Designing a nanobody against a putative transcriptional regulator from Listeriaceae

The surface this nanobody covers is a mostly helical patch on a putative transcriptional regulator from Listeriaceae, where acidic side chains lie beside nonpolar ones. However believable they seem, the structures and binding effects described here are computed, not measured.

The target sequence is: MQKRKIDFSCGADVTSSVIGGKWKLQILFRLMDKTIRFNEFRRLIPEITQRMLTLQLRELEEDGIVHREIYHQIPPKVEYSLTDLGESLIPLVRAMCDWGDINKNTIINNRTITKHTKEPSQL

The starting nanobody, which is the best design so far until a variant improves on it, is: DVQLVESGGGLVQAGGSLGLSCAASGTISNIRWAGWYRQAPGKQREMVATSYRRGLIIYADSAKGRFTISRDNAKNTVYLQMNSLKPEDTAVYYCNYFIKIAPGIFAEYWGQGTQVTVSS

Structure prediction before any mutation:
Amino acid sequence: MQKRKIDFSCGADVTSSVIGGKWKLQILFRLMDKTIRFNEFRRLIPEITQRMLTLQLRELEEDGIVHREIYHQIPPKVEYSLTDLGESLIPLVRAMCDWGDINKNTIINNRTITKHTKEPSQL
Amino acid sequence: DVQLVESGGGLVQAGGSLGLSCAASGTISNIRWAGWYRQAPGKQREMVATSYRRGLIIYADSAKGRFTISRDNAKNTVYLQMNSLKPEDTAVYYCNYFIKIAPGIFAEYWGQGTQVTVSS
């Protein structure tokens, strides 16, 4: 079992540790509104591998952000939802998504220009 | 629209107690959390206590052991019992509700504030 960081320097360090990385923000975005089955995540985030999705969800569960519920039926059903602590992240996730939506084109343009030219002269 | 009305503030001697309440004036369902913030003159607004819908309660360190948050969902009311009050608890106290209005749509509501003054 890999040991995860417990020596945080500030609140931003805590938050980065909990929601950072490639996939967790997207997972949390889908969970803000509803309970989601494992296979539904695969359809909503087609680029994620099953192994990576399992790892991401396990870490979110270990951090107390996500609740995993197993229903013993045929076929078995496994669902994921936000805990109370997970729901406390909703305003942050909304703000991050809103910023991204507003600034998407500016970020794309900056990355395109930087790739091919030096910055324009001020004079 | 929803309006929040705080009550129970006032002047109290150090070591005393006050109970705050915050009632919602409209129909509210699907409350994700309700809580209390405070703002002293010249300071930033800070969380005091938050009660989440499944039972998680979080207190600021300055409030632990002295303050108790509770809710009556049937009355759409959140309470803050404040004991062992200190002069540094002097502030305007605001209640706060976060609710889900519709799929993907959330709303945050704030009261107008109630003054709590703790004299030494």
């Amino acid at each position: 079992m890999q040991k995860r960081k417990i020596d945080f320097s500030c609140g931003a360090d805590v938050t980065s540790s909990v929601i950072g990385g490639k996939w967790k923000l997207q997972i949390l975005f889908r969970l803000m509104d509803k309970t989601i089955r494992f296979n539904e995540f695969r359809r909503l985030i087609p680029e994620i591998t099953q192994r990576m999705l399992t790892l991401q969800l396990r870490e979110l569960e270990e951090d107390g952000i996500v609740h995993r519920e197993i229903y013993h039926q045929i076929p078995p059903k496994v669902e994921y939802s936000l805990t109370d602590l997970g729901e406390s992240l909703i305003p942050l996730v909304r703000a991050m998504c809103d910023w991204g939506d507003i600034n998407k084109n500016t970020i794309i343009n900056n990355r395109t220009i930087t790739k091919h030219t030096k910055e324009p002269s001020q004079l | 629209d929803v309006q929040l009305v705080e009550s129970g503030g006032g002047l109290v001697q150090a070591g005393g107690s006050l109970g705050l309440s915050c009632a919602a004036s409209g129909t509210i369902s699907n409350i994700r959390w309700a809580g209390w913030y405070r703002q002293a003159p010249g300071k930033q607004r800070e969380m005091v206590a938050t009660s989440y819908r499944r039972g998680l309660i979080i207190y600021a360190d300055s409030a632990k052991g002295r303050f108790t948050i509770s809710r009556d969902n049937a009355k759409n009311t959140v309470y803050l019992q404040m004991n062992s009050l200190k002069p540094e608890d002097t502030a305007v106290y605001y209640c706060n509700y976060f609710i889900k209005i519709a799929p993907g749509i959330f709303a945050e509501y704030w009261g107008q504030g109630t003054q709590v003054t703790v004299s030494s």

Residues are numbered sequentially along each chain, not by an antibody scheme. All mutations are in the binder.

What do you predict for complex formation with valine in place of Ala34, a CDR1 residue with no steady target contact? It is predicted to be essentially unaffected. Valine makes no lasting contact either, so the mutation is left behind.

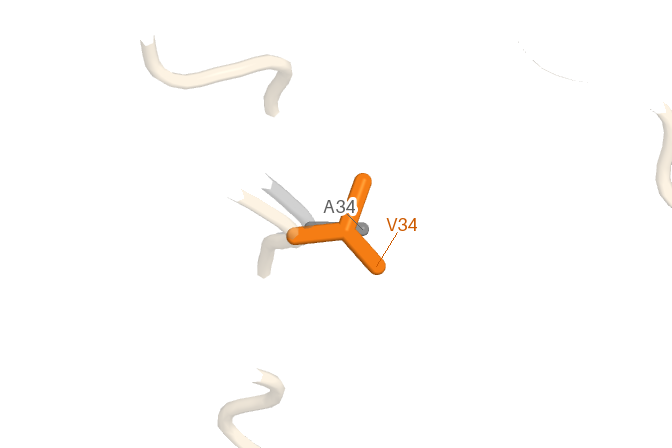
Valine in place of Ala34 has no target residue near enough to draw; close-ups show old side chains gray, new ones orange and target residues blue. Throughout, dashed lines are the polar contacts of just the one model drawn; the text counts only contacts that most of the models share.

How does affinity change with lysine in place of Arg54 and glutamate in place of Gly104? In CDR2, Arg54 forms salt bridges with target Asp84 and Glu87 and hydrogen-bonds to the backbone of target Leu82; in CDR3, the Gly104 backbone hydrogen-bonds to target Asp33. Predicted affinity falls sharply, and no reliable binding arrangement emerges. Glutamate may be repelled by Asp33, but either mutation could be responsible.

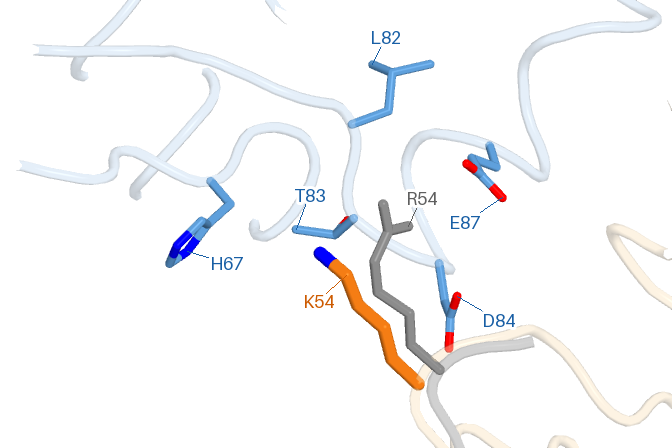
Lysine in place of Arg54, overlaid on the earlier pose, with target His67, Leu82, Thr83, Asp84 and Glu87.

Is a colleague right that histidine in place of Arg54 alone, replacing that salt-bridging side chain, weakens binding? No, predicted binding is comparable, and arginine stays. Histidine gives up the salt bridges and the Leu82 bond but still lies against target Asp84 and hydrogen-bonds to it, which apparently suffices.

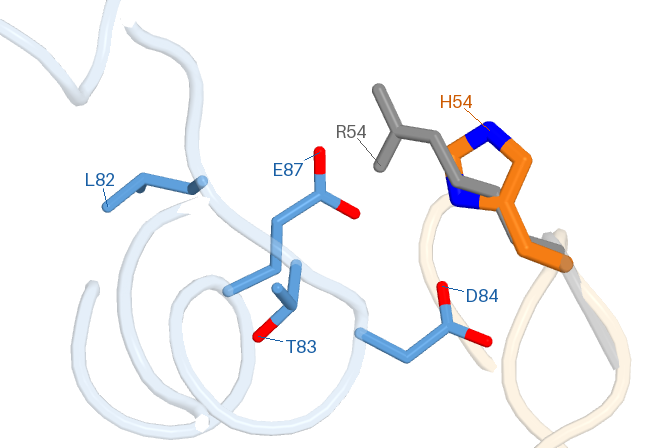
Histidine in place of Arg54, with target Leu82, Thr83, Asp84 and Glu87.

Is it harmful or helpful to put phenylalanine in place of Tyr52 and valine in place of Gly55? In CDR2, Tyr52 rests against target Asp84 and Ser88, and the Gly55 backbone hydrogen-bonds to Asp84. The pair is predicted to be very harmful, leaving no dependable pose. Valine might crowd the loop, though this variant cannot separate the mutations.

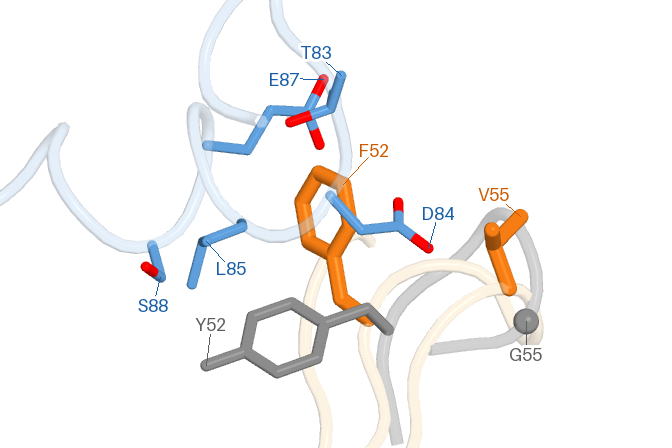
Phenylalanine in place of Tyr52 and valine in place of Gly55, overlaid on the earlier pose, with target Thr83, Asp84, Leu85, Glu87 and Ser88.

What happens to complex formation with just alanine in place of Gly55, the backbone partner of target Asp84? It is predicted to be strongly disfavoured, with no settled placement on the target. Since a methyl group is enough to do this, the loop probably needs glycine's small size or its freedom to adopt unusual backbone angles.

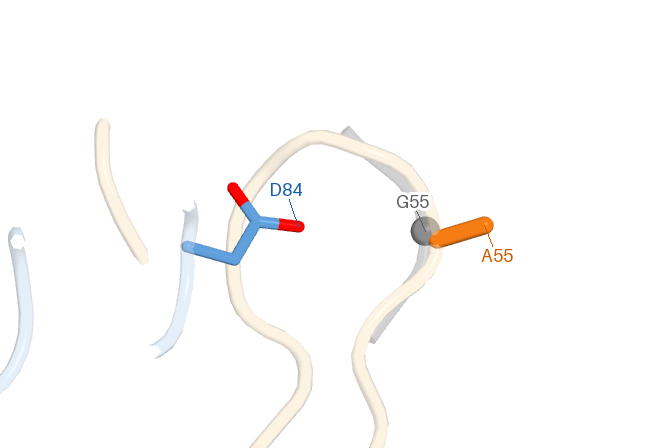
Alanine in place of Gly55, overlaid on the earlier pose, with target Asp84.

How does affinity respond to tyrosine in place of Phe98 and alanine in place of Pro103? In CDR3, Phe98 lies against target Ile90 and Pro91, while Pro103 only grazes target Asp33. Affinity probably stays about the same, and neither mutation is kept. Tyrosine offers an aromatic ring to the same nonpolar residues, and alanine remains peripheral.

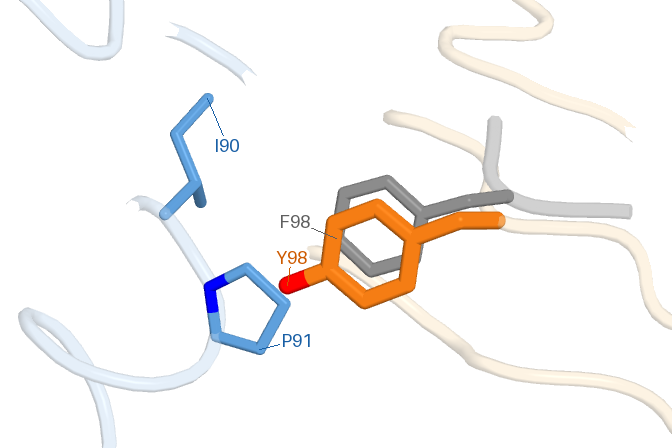
Tyrosine in place of Phe98, with target Ile90 and Pro91.

Would you agree that binding suffers with lysine in place of Arg53, arginine in place of Gly55 and glutamine in place of Lys100? Arg53 pairs with target Glu87, Gly55 bonds to target Asp84, and Lys100 of CDR3 forms a salt bridge and a hydrogen bond with target Asp33. Yes, predicted binding is far poorer, and the model finds no convincing complex. Losing the glycine could account for this, so little can be said of the other mutations.

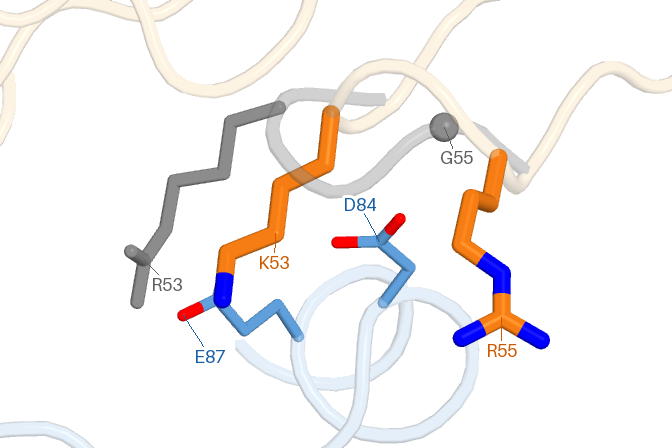
Lysine in place of Arg53 and arginine in place of Gly55, overlaid on the earlier pose, with target Asp84 and Glu87.

Do threonine in place of Arg53 and serine in place of Gly104 help or harm the complex? The old residues supply a salt bridge to target Glu87 and a backbone hydrogen bond to target Asp33, respectively. Together the mutations are predicted to harm it. Serine keeps the backbone bond and adds its own to Asp33, but threonine merely brushes target Asp84, and binder Arg54 loses its bond to target Leu82. The weakened CDR2 contacts seem the likelier cause.

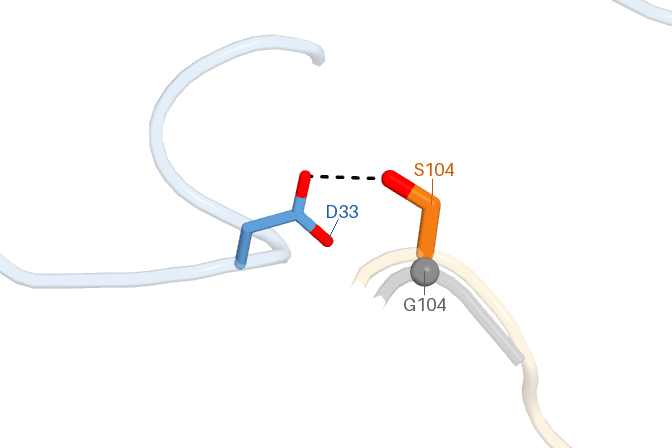
Serine in place of Gly104, with target Asp33.

What do you expect from tyrosine in place of Gly55, which bonds to target Asp84, with valine in place of Pro103, at the fringe of target Asp33? Complex formation is predicted to be heavily disfavoured, without a trustworthy pose. This fits a need for glycine at position 55, although valine's share is unknown.

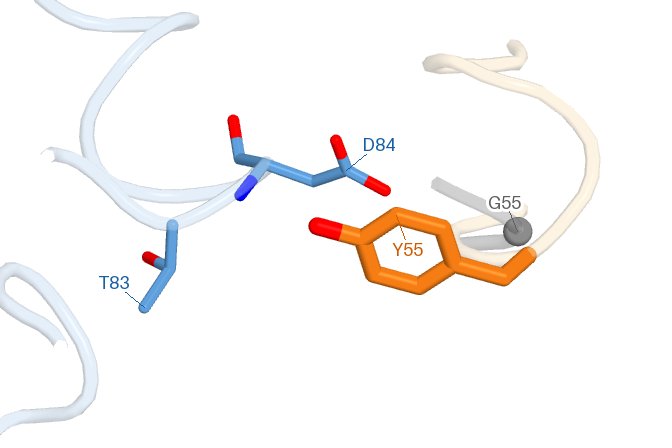
Tyrosine in place of Gly55, overlaid on the earlier pose, with target Thr83 and Asp84.

What do glutamine in place of Tyr52 and asparagine in place of Gly104 do to affinity? Tyr52 covers target Asp84 and Ser88, and Gly104 bonds to target Asp33. They probably lower it greatly, and the binder's position becomes uncertain. A flexible amide may be a poor substitute for the ring at position 52, but asparagine could also contribute.

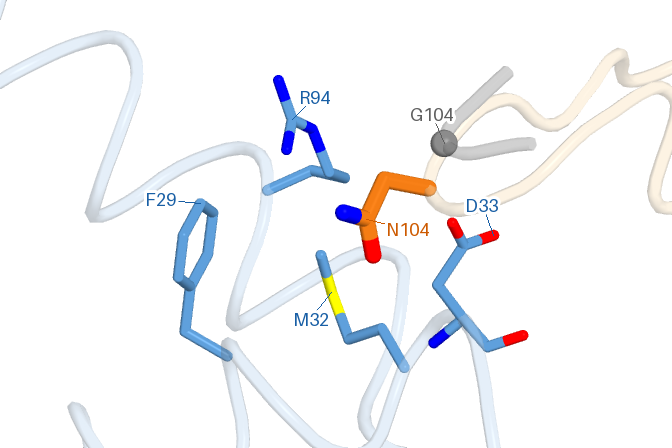
Asparagine in place of Gly104, overlaid on the earlier pose, with target Phe29, Met32, Asp33 and Arg94.

Is it true that the variant with glutamine in place of Arg32 and arginine in place of Leu56 binds more poorly? Arg32 of CDR1 forms a salt bridge with target Glu87, and Leu56 of CDR2 sits against target Asp84 and Leu85. Yes, it is predicted to bind more weakly. Glutamine makes only a hydrogen bond to Glu87, while arginine keeps the Asp84 contacts but loses Leu85. Either loss could matter.

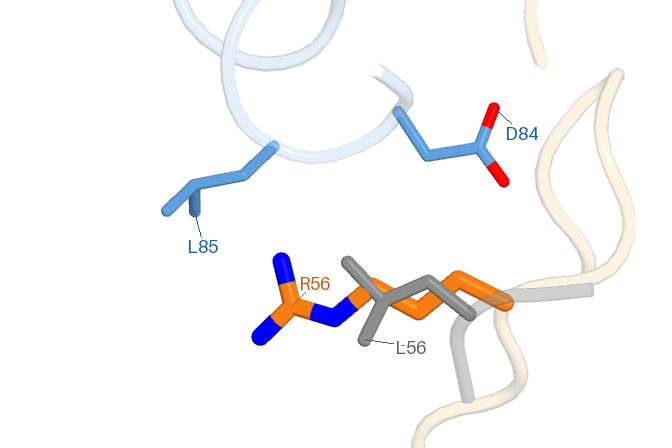
Arginine in place of Leu56, with target Asp84 and Leu85.

Are asparagine in place of Arg54 and methionine in place of Phe98 helpful or harmful? Arg54 engages target Leu82, Asp84 and Glu87, and Phe98 covers target Ile90 and Pro91. They are predicted to be severely harmful, yielding no credible arrangement. Disturbing acidic and nonpolar contacts at once may be too much, though the blame cannot be divided.

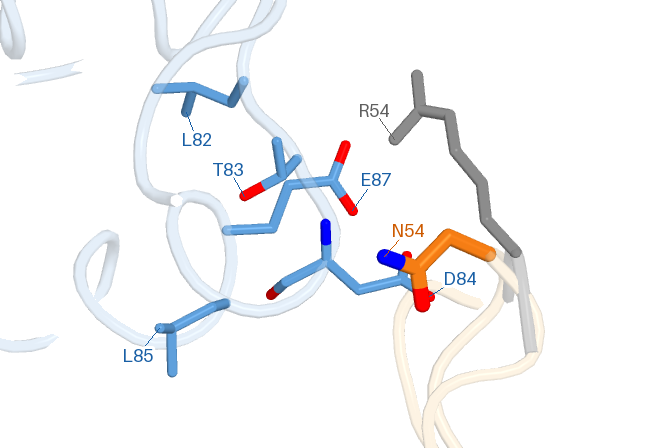
Asparagine in place of Arg54, overlaid on the earlier pose, with target Leu82, Thr83, Asp84, Leu85 and Glu87.

How will complex formation fare with leucine alone in place of Phe98, the ring against target Ile90 and Pro91? It is predicted to be disfavoured. Leucine touches the same residues, and binder Trp33 even gains contact with target Glu87, so the contacts do not explain the loss. Given the result with tyrosine, a broad, flat ring may fit best here.

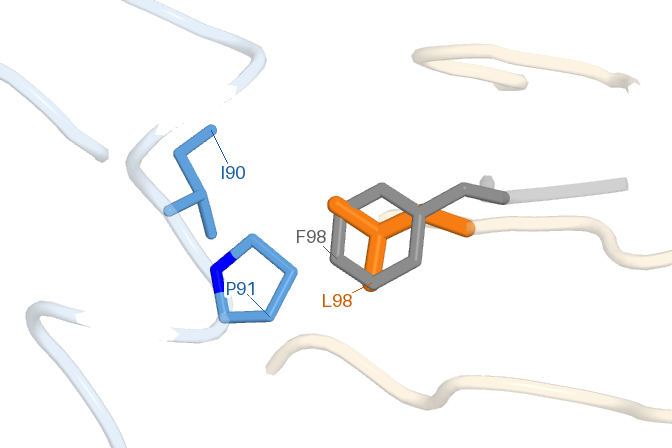
Leucine in place of Phe98, with target Ile90 and Pro91.

How is affinity affected by phenylalanine in place of Trp33 and arginine in place of Gly104? Trp33 of CDR1 lies against target Ser88 and Pro91, and Gly104 bonds through its backbone to target Asp33. Affinity probably rises, and this becomes the best design so far. Phenylalanine retains only Pro91. Arginine loses the backbone bond and approaches the like-charged target Arg30, but it lies along target Phe29 and Asp33, while binder Phe106 gains contact with target Arg94. The wider CDR3 contact may be the reason, though neither mutation is isolated.

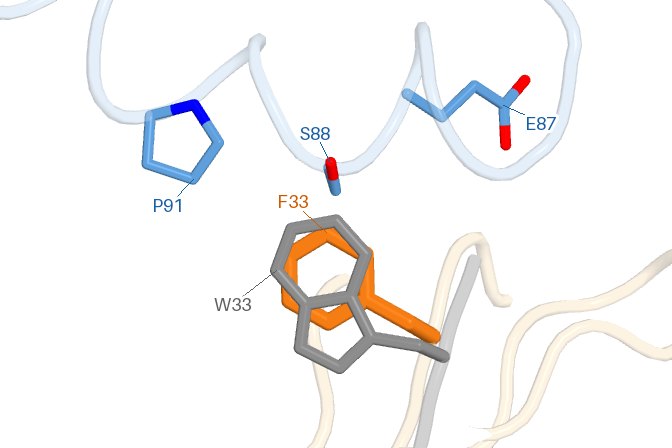
Phenylalanine in place of Trp33, with target Glu87, Ser88 and Pro91.

A colleague thinks this new design will bind more poorly with phenylalanine in place of Tyr52, which rests on target Asp84 and Ser88; is that so? No, it is predicted to bind more strongly, and the mutation is carried forward. The contacts are unchanged, so they offer no explanation; perhaps the hydroxyl is costly to bury. The result also points toward Gly55 as the trouble in the earlier pairing with valine.

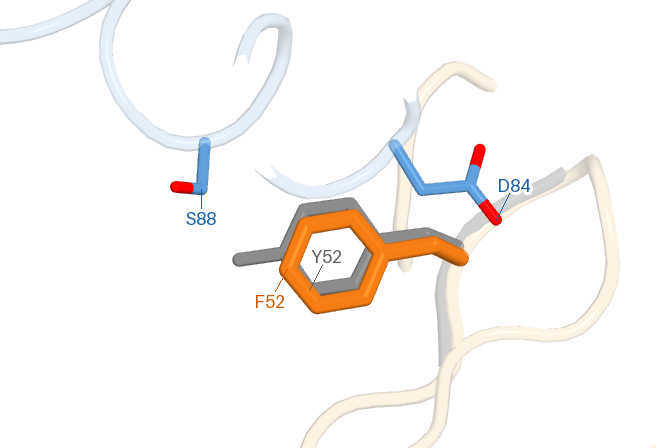
Phenylalanine in place of Tyr52, with target Asp84 and Ser88.

Is it harmful or helpful to combine valine in place of Ala34, arginine in place of Ile99 and phenylalanine in place of Arg104? Ala34 and Ile99 (CDR3) make no steady target contact, while Arg104 lies along target Phe29 and Asp33. The combination is predicted to be helpful, and all three mutations join the best design so far. Val34 and Arg99 still make no lasting contact. Phe104 touches target Phe29, Met32 and Asp33 and restores the backbone bond to Asp33. An uncharged ring plausibly suits this partly nonpolar spot near target Arg30, but the gain belongs to the set.

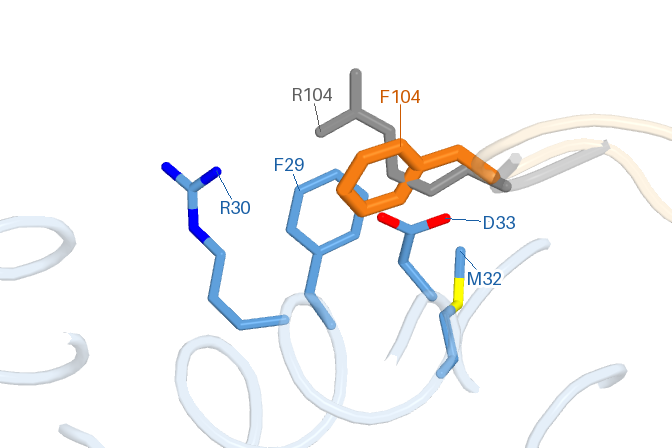
Phenylalanine in place of Arg104, with target Phe29, Arg30, Met32 and Asp33.

In this design, what is the outcome for complex formation of valine in place of Gly55, the backbone partner of target Asp84? It is predicted to be disfavoured, so glycine stays. The pose and the backbone bond survive this time, but binder Phe104 loses touch with target Met32. Strain in CDR2 may shift the whole binder slightly.

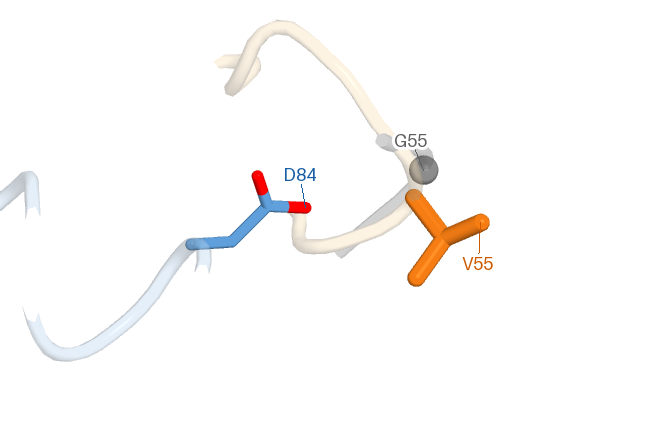
Valine in place of Gly55, with target Asp84.

How does affinity change with isoleucine in place of Leu56, which contacts target Asp84 and Leu85? It probably drops, and leucine is retained. Isoleucine keeps the Asp84 contacts but, like arginine earlier, misses Leu85. Branching closer to the backbone presumably gives it the wrong shape to reach that residue.

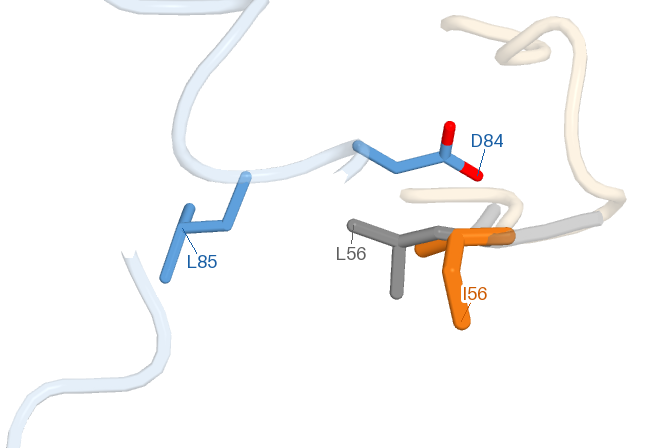
Isoleucine in place of Leu56, with target Asp84 and Leu85.

The best design overall has phenylalanine in place of Trp33, Tyr52 and Gly104, valine in place of Ala34 and arginine in place of Ile99. It is predicted to bind far better than the starting nanobody, with a confidently modelled interface.

Its sequence is: DVQLVESGGGLVQAGGSLGLSCAASGTISNIRFVGWYRQAPGKQREMVATSFRRGLIIYADSAKGRFTISRDNAKNTVYLQMNSLKPEDTAVYYCNYFRKIAPFIFAEYWGQGTQVTVSS

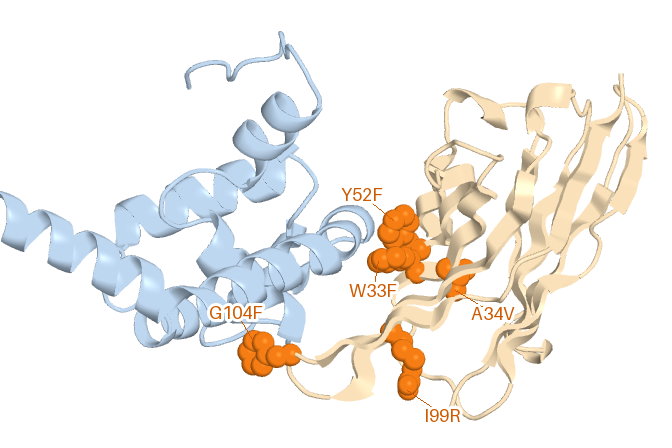
The final complex, with the target pale blue, the binder pale orange and side chains that differ from the start as orange spheres.

Around target Asp84 and Glu87, the predictions favour arginines at binder positions 32, 53 and 54, although histidine does about as well at 54. They also favour glycine at 55 for the backbone approach to Asp84, leucine at 56 to reach target Leu85, and phenylalanine at 52 against Asp84 and Ser88. Elsewhere the favoured design relies on aromatic rings: Phe33 and Phe98 at target Pro91, Phe98 and Phe106 at target Ile90, and Phe104 at target Phe29 and Met32, with binder Lys100 pairing with target Asp33. The predictions argue most consistently against replacing Gly55. They also discourage leucine at 98, isoleucine at 56 and, less certainly because other mutations came along, giving up the salt bridges of Arg32 and Arg53.